# Designing a nanobody against a Brachyspira intermedia protein

The target is an iron-sulfur cluster loop protein from Brachyspira intermedia, possibly a single domain of it.

Target sequence: MDKRLELLLNKTEELFKNMKEVHFLYNKDGNTFLNKLEEYPHAFVLGCLMDVQMGSEKAWIIPYKIYKDLGHFDIYKLKDKGLNYYKDFFNNNGLHRFKNKKPEAFYDAIERIIKYYDGDASKIWENKPSSFLVVARFLEFKGCGQKVSSMATNILANQFKIEMSDYSSIDISADVHVIRVMYRLGFIEFERYNQL

Starting nanobody: QVQLVESGGGSVQPGESLRLSCQASGRLFSRMRMAWYRQAPGKQRELVARIGREGVTTYGDSAWGRFTISRDNTRNTVYLQMTSLNVEDTAVYYCNGRLFLGRYLRSSLEYWGRGTQVTVSS

The site spans the target's first helix, the Leu37–Tyr40 loop, the area around Tyr76, the Asp118–Lys128 stretch and residues near Phe160. Numbering is sequential along each chain, without an antibody scheme, and CDR1 to CDR3 are the nanobody's binding loops.

All structures and binding effects here are computed, not measured. Each mutant is made from, and compared with, the current lead, initially the starting nanobody.

## Leu28 to Trp, Arg31 to Val, Thr58 to Asn

Does this mutant still hold onto the target as well as before?

Prediction: No, it holds far less well, and no reliable pose emerges. In the lead, CDR1's Leu28 and Arg31 grip the target's first helix, while CDR2's Thr58 rests on target Asp74 and Tyr76. Valine cannot reproduce arginine's salt bridge to target Glu13, but any of the substitutions could be responsible.

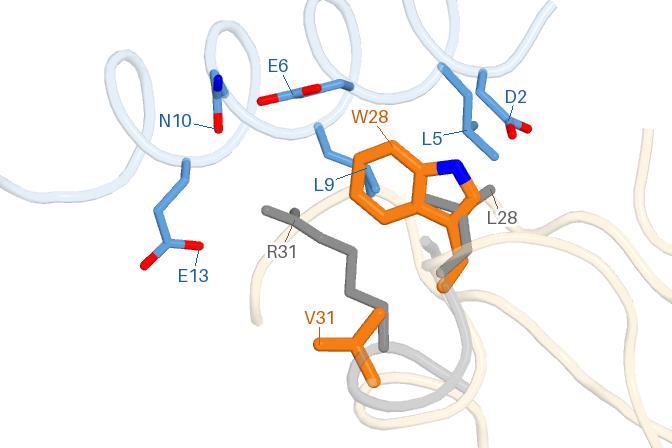
Leu28 to Trp and Arg31 to Val near target Leu5, Leu9 and Glu13, with old side chains gray, new ones orange and target residues blue. Each close-up shows one of several predicted models, with close polar atoms joined by dashes; a bond that most other predictions lack is treated as absent in the text.

## Leu28 to Tyr, Ser107 to Ala, Ser108 to Thr

These substitutions would impair recognition of the target. True?

Prediction: Not true; recognition stays about steady. Tyr28 keeps leucine's packing on target Leu5, Glu6 and Leu9 and adds hydrogen bonds to the helix backbone, while binder Arg31 loses its bond to target Asn10. The two new CDR3 residues only graze the target.

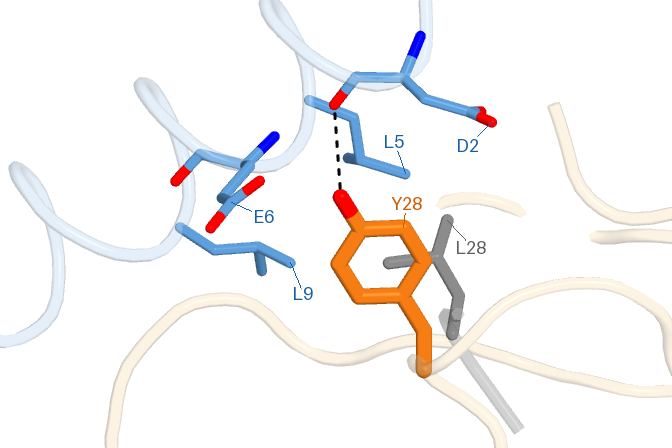
Leu28 to Tyr beside target Asp2, Leu5, Glu6 and Leu9.

## Arg27 to Leu, Arg50 to Ile, Tyr59 to Val

If built, would this mutant beat the current lead at binding?

Prediction: Probably not; it falls far short, with no dependable pose. In the lead, CDR1's Arg27 pairs with target Glu6, while CDR2's Arg50 and Tyr59 hydrogen-bond to target Gly119 and Asp74. Tyr59 uses its backbone, so losing the arginines' polar side chains seems the likelier problem.

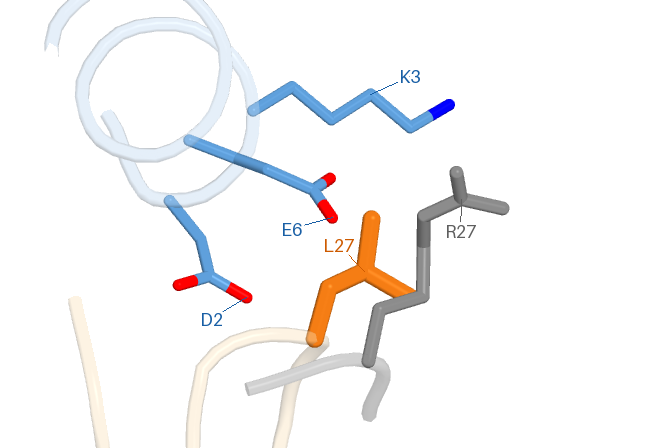
Arg27 to Leu near target Asp2, Lys3 and Glu6.

## Arg27 to Met, Arg53 to His

True or false: these substitutions strengthen binding.

Prediction: False; binding gets weaker, and the pose is uncertain. The lead's Arg27 bridges to target Glu6, and CDR2's Arg53 to target Glu13 and Glu38. Methionine is neutral and histidine mostly so, which probably suits these acids poorly.

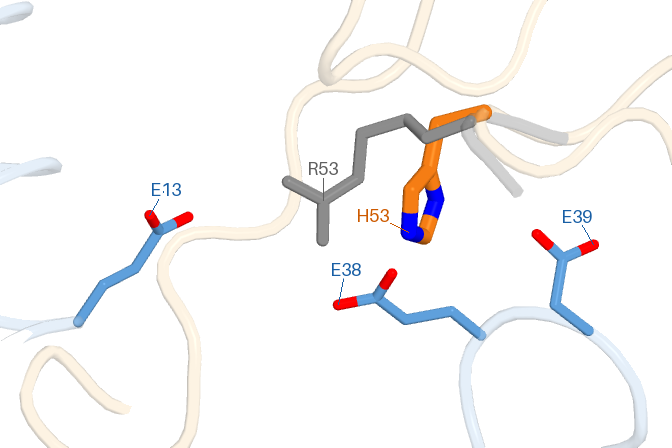
Arg53 to His near target Glu13, Glu38 and Glu39.

## Val56 to His, Thr58 to Arg

Does the nanobody keep its hold with these CDR2 substitutions?

Prediction: No, it holds far less well and finds no convincing pose. Val56 originally nestles against target Glu39 and Tyr40, and Thr58 against target Asp74 and Tyr76. The larger replacements may crowd these surfaces.

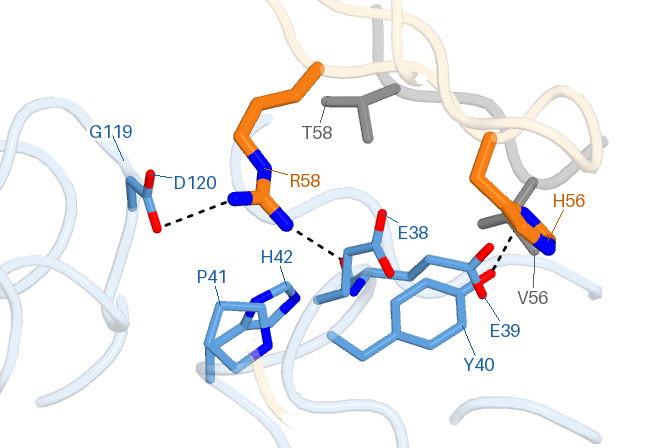
Val56 to His and Thr58 to Arg near target Glu39, Tyr40 and Asp120.

## Val56 to Asp

This substitution alone would impair recognition. True?

Prediction: True, severely, and no trustworthy pose remains. Aspartate would place a negative charge beside target Glu39 and give up valine's nonpolar contact with target Tyr40. As the only substitution, it shows how sensitive this position is.

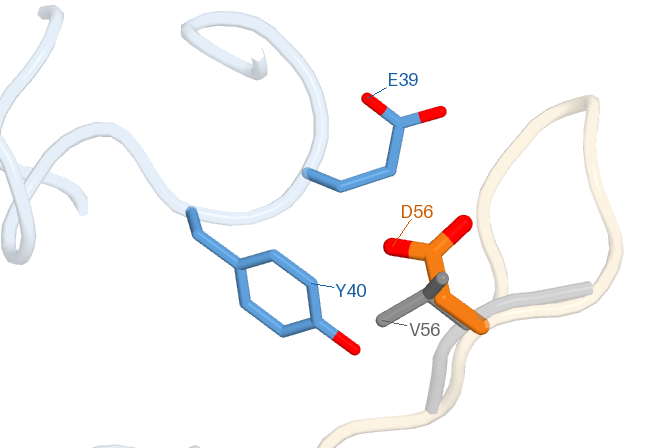
Val56 to Asp, laid onto the earlier design's pose, beside target Glu39 and Tyr40.

## Ser107 to Asn, Ser108 to Ala

Would this CDR3 mutant outdo the current lead?

Prediction: Most likely, yes, and it becomes the current lead. Position 107 brushes target Asn127 before and after, and position 108 has no lasting contact either way. These contacts do not explain the gain.

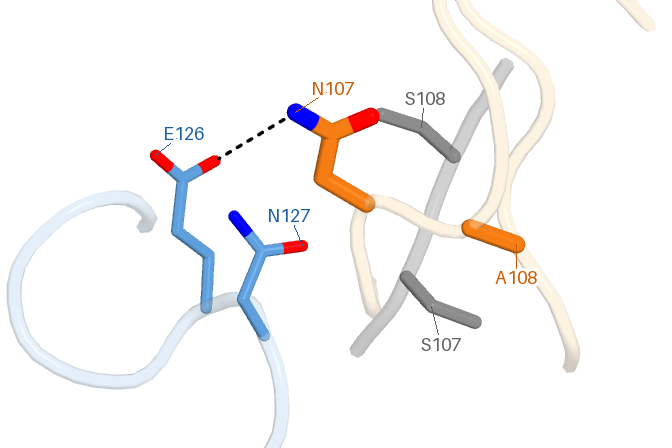
Ser107 to Asn and Ser108 to Ala near target Glu126 and Asn127.

## Arg106 to Gly

True or false: this CDR3 substitution tightens binding.

Prediction: True, binding improves, and Gly106 is carried forward. Arg106 contacts the target in the starting design but has no stable partner in the current lead. Gly106 makes a backbone-to-backbone hydrogen bond with target Asn127, perhaps because its flexibility lets the loop settle there.

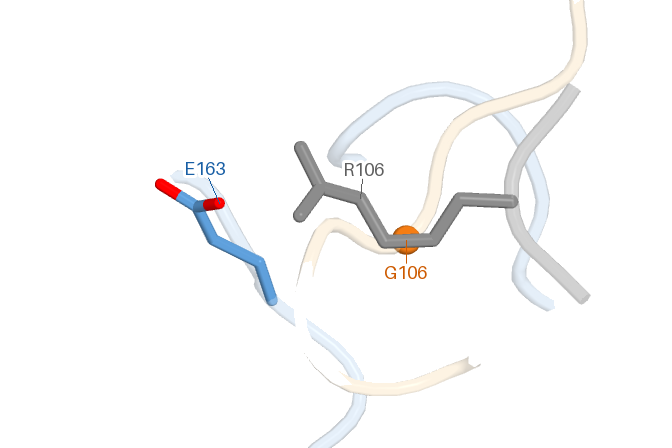
Arg106 to Gly near target Glu163.

## Arg103 to Ile, Leu105 to Asn

Does this CDR3 mutant hold on as well as the lead?

Prediction: Yes, about as well, so the lead stays. Ile103 keeps arginine's contact with target Phe16 and adds Met19, suiting that nonpolar patch. Asn105 skims target Glu126, where leucine had no firm contact, but binder Phe100 leaves target Glu38. Gains and losses may cancel.

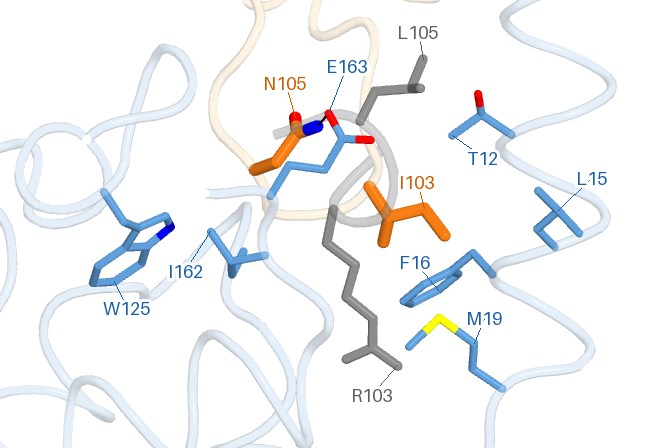
Arg103 to Ile and Leu105 to Asn near target Phe16, Met19 and Trp125.

## Arg27 to Asn, Arg33 to His, Arg98 to His

Recognition would suffer from these substitutions. True?

Prediction: True, it suffers greatly. CDR1's Arg27 and Arg33 and CDR3's Arg98 lose their salt bridges to target Glu6, Asp120 and Glu126, respectively. Asn27 and His98 hydrogen-bond to the same partners, while His33 turns to target Glu38. Together, these bonds seem a poor replacement for charge pairs.

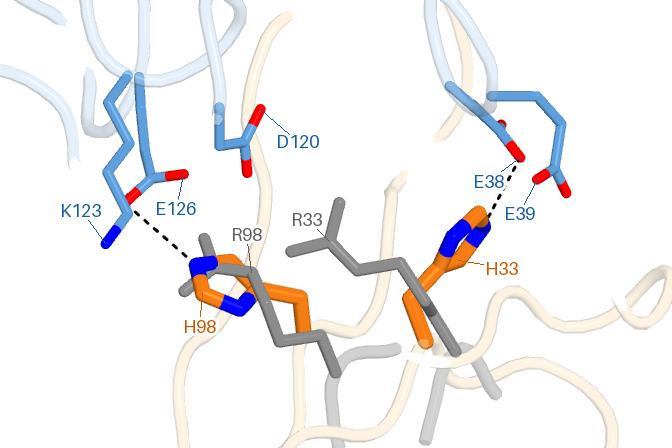
Arg33 to His and Arg98 to His near target Glu38, Asp120 and Glu126.

## Leu28 to Phe

Would this CDR1 mutant bind better than the current lead?

Prediction: Probably not; they are about even, and the lead stays. Leucine covers target Asp2, Leu5 and Glu6, whereas phenylalanine covers Leu5, Glu6 and Leu9. The ring seems to shift the packing along the helix without improving it.

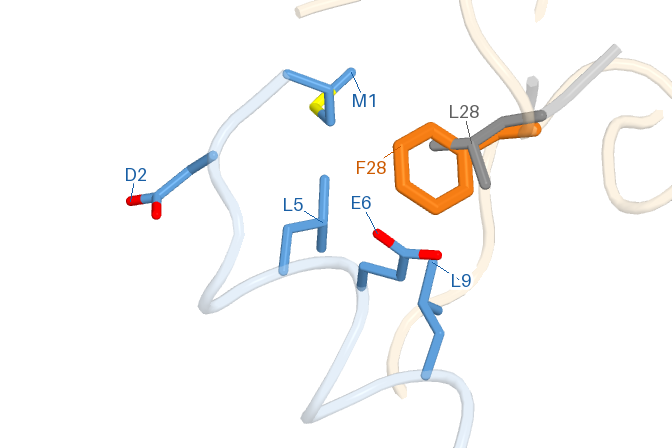
Leu28 to Phe beside target Asp2, Leu5, Glu6 and Leu9.

## Arg31 to Lys, Gly106 to Arg

True or false: this pair strengthens binding.

Prediction: False; binding weakens. Lys31 preserves arginine's contacts with target Leu9, Asn10 and Glu13. Arg106 leans on target Asn127 but lacks glycine's backbone bond. Since this reverses an earlier gain, position 106 is the likelier cause.

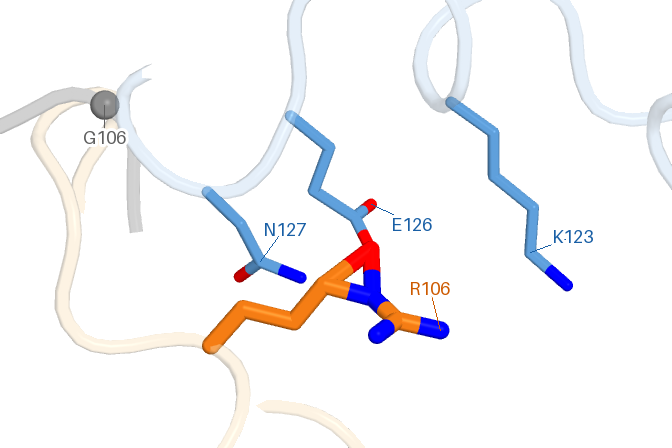
Gly106 to Arg near target Glu126 and Asn127, with the old binder laid onto the new pose.

## Arg53 to Phe, Glu54 to Arg

Is the target held as firmly after these CDR2 substitutions?

Prediction: No, less firmly. Arg54 replaces an acid close to target Glu39 and pairs with both Glu38 and Glu39. However, Phe53 merely rests on target Glu38, giving up arginine's salt bridges to it and Glu13. Moving the positive charge along the loop apparently does not compensate.

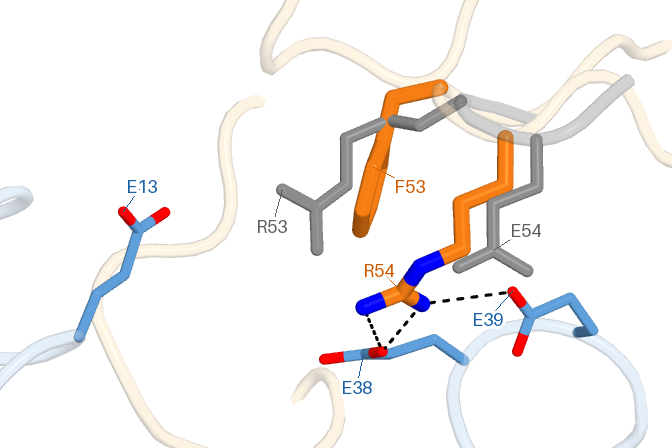
Arg53 to Phe and Glu54 to Arg near target Glu13, Glu38 and Glu39.

## Tyr59 to Asn, Arg103 to Thr, Tyr104 to Gly

This mutant would recognize the target less well. True?

Prediction: True, recognition is impaired. Asn59 retains the backbone bond to target Asp74. In CDR3, Thr103 trades packing on target Phe16 for a hydrogen bond to the backbone of Lys161, and position 104 touches only lightly before and after. Reduced nonpolar coverage is a plausible cause.

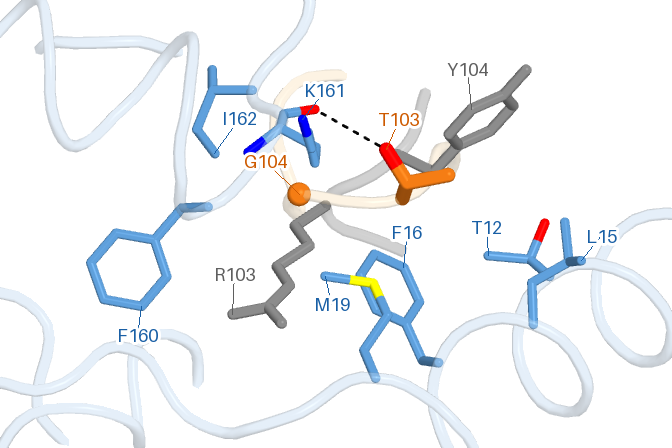
Arg103 to Thr and Tyr104 to Gly near target Phe16, Phe160 and Lys161.

## Arg31 to His, Glu54 to Asn, Leu99 to Trp

Would this combination surpass the current lead?

Prediction: Probably not; it falls short. His31 loses the bond to target Asn10 and reduces the Glu13 salt bridge to a hydrogen bond. CDR3's Trp99 keeps target Leu5 but loses Leu9. These losses may outweigh Asn54's new hydrogen bond to target Glu39.

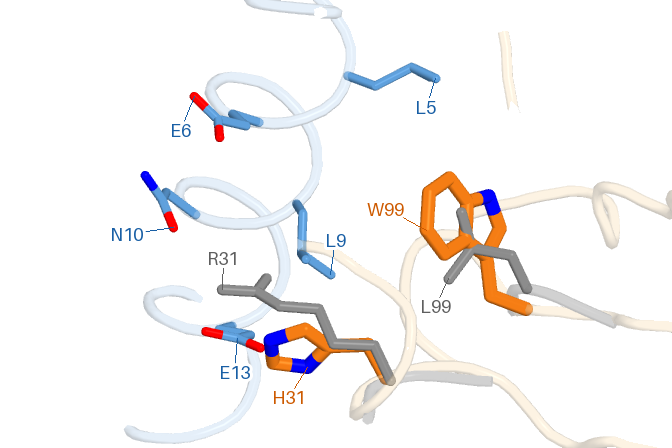
Arg31 to His and Leu99 to Trp near target Leu5, Leu9, Asn10 and Glu13.

## Arg31 to Lys, Arg98 to His

True or false: these substitutions improve binding.

Prediction: False; binding is essentially unchanged, and the lead stays. Lys31 again preserves arginine's contacts. His98 exchanges the salt bridge to target Glu126 for a hydrogen bond but also eases a like-charge approach to target Lys123. This suggests the earlier three-arginine loss owed more to position 27 or 33.

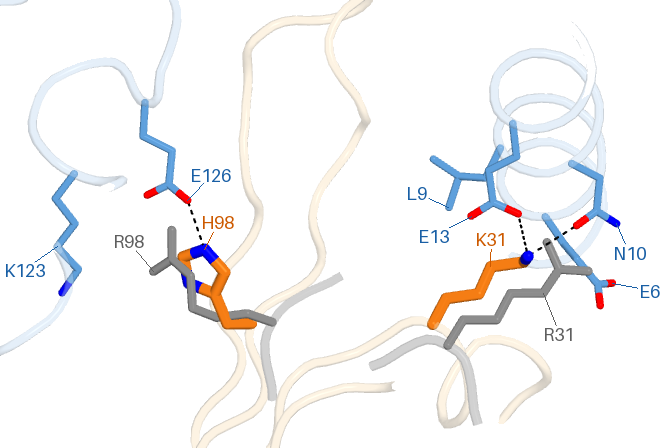
Arg31 to Lys and Arg98 to His near target Asn10, Glu13, Lys123 and Glu126.

## Arg31 to Lys, Arg33 to Glu, Glu54 to Ile

Does this mutant keep the lead's grip?

Prediction: No, it holds far less well. Lys31 keeps its contacts, and Ile54 lies against target Glu39 in place of a like charge. Glu33 turns the salt bridge with target Asp120 into a meeting of two acids. That repulsion is the main suspect, though it is not tested alone.

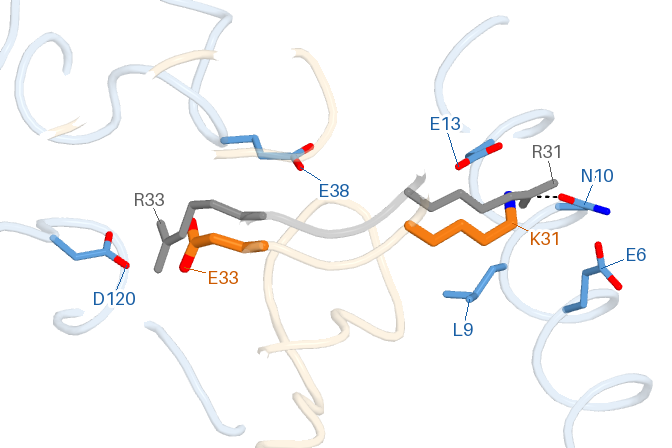
Arg31 to Lys and Arg33 to Glu near target Glu13, Glu38 and Asp120.

## Leu28 to Phe, Leu105 to Pro, Glu110 to Asp

These substitutions would impair recognition. True?

Prediction: Not true; recognition improves, and this mutant becomes the lead. Phe28 adds target Leu9 to leucine's contacts. Where Leu105 had no lasting partner, Pro105 sits against target Leu37, Glu38 and Ser122, with a backbone hydrogen bond to Trp125. CDR3's position 110 stays away from the target. Phe28 alone made little difference, so proline may help by shaping CDR3, but its effect is not isolated.

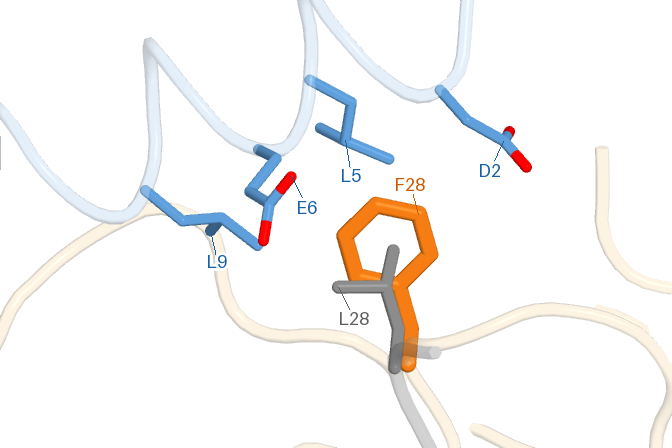
Leu28 to Phe against target Asp2, Leu5, Glu6 and Leu9.

## The final design

This last lead is the best overall, predicted to bind far better than the start, with a confidently modelled interface. It carries Phe28, Pro105, Gly106, Asn107, Ala108 and Asp110.

Final sequence: QVQLVESGGGSVQPGESLRLSCQASGRFFSRMRMAWYRQAPGKQRELVARIGREGVTTYGDSAWGRFTISRDNTRNTVYLQMTSLNVEDTAVYYCNGRLFLGRYPGNALDYWGRGTQVTVSS

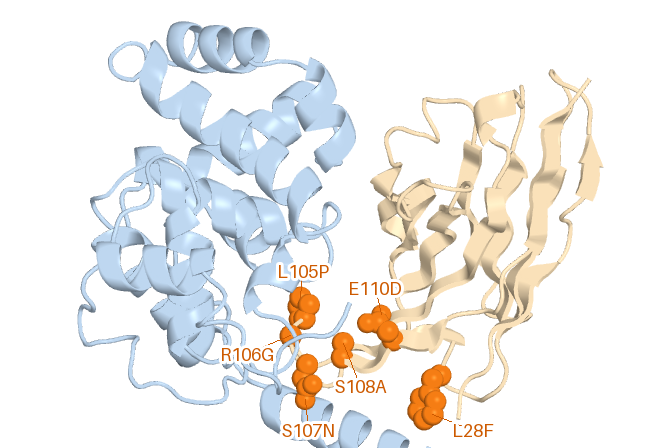
The final complex, with the target pale blue, the binder pale orange and side chains that differ from the start as orange spheres.

## What this target wants

The predictions favor positive side chains facing the target's acids: binder Arg27 at Glu6, Arg33 at Asp120, Arg50 at Asp118 and Arg53 at Glu38, although none is tested singly. Binder position 31 appears to accept arginine or lysine, and position 98 arginine or histidine.

They also favor close packing: binder Leu99 and a leucine or phenylalanine at 28 on the first helix, compact Val56 and Thr58 by target Tyr40 and Tyr76, and a long or nonpolar side chain at 103 on target Phe16. In CDR3, the preferred run is Pro105, Gly106, Asn107 and Ala108, where backbone fit along target Trp125 to Asn127 seems to matter.

The models argue against an acid at binder position 56 and probably at 33, added bulk at 56 and 58 together, arginine at 106, and removing several acid-facing arginines at once.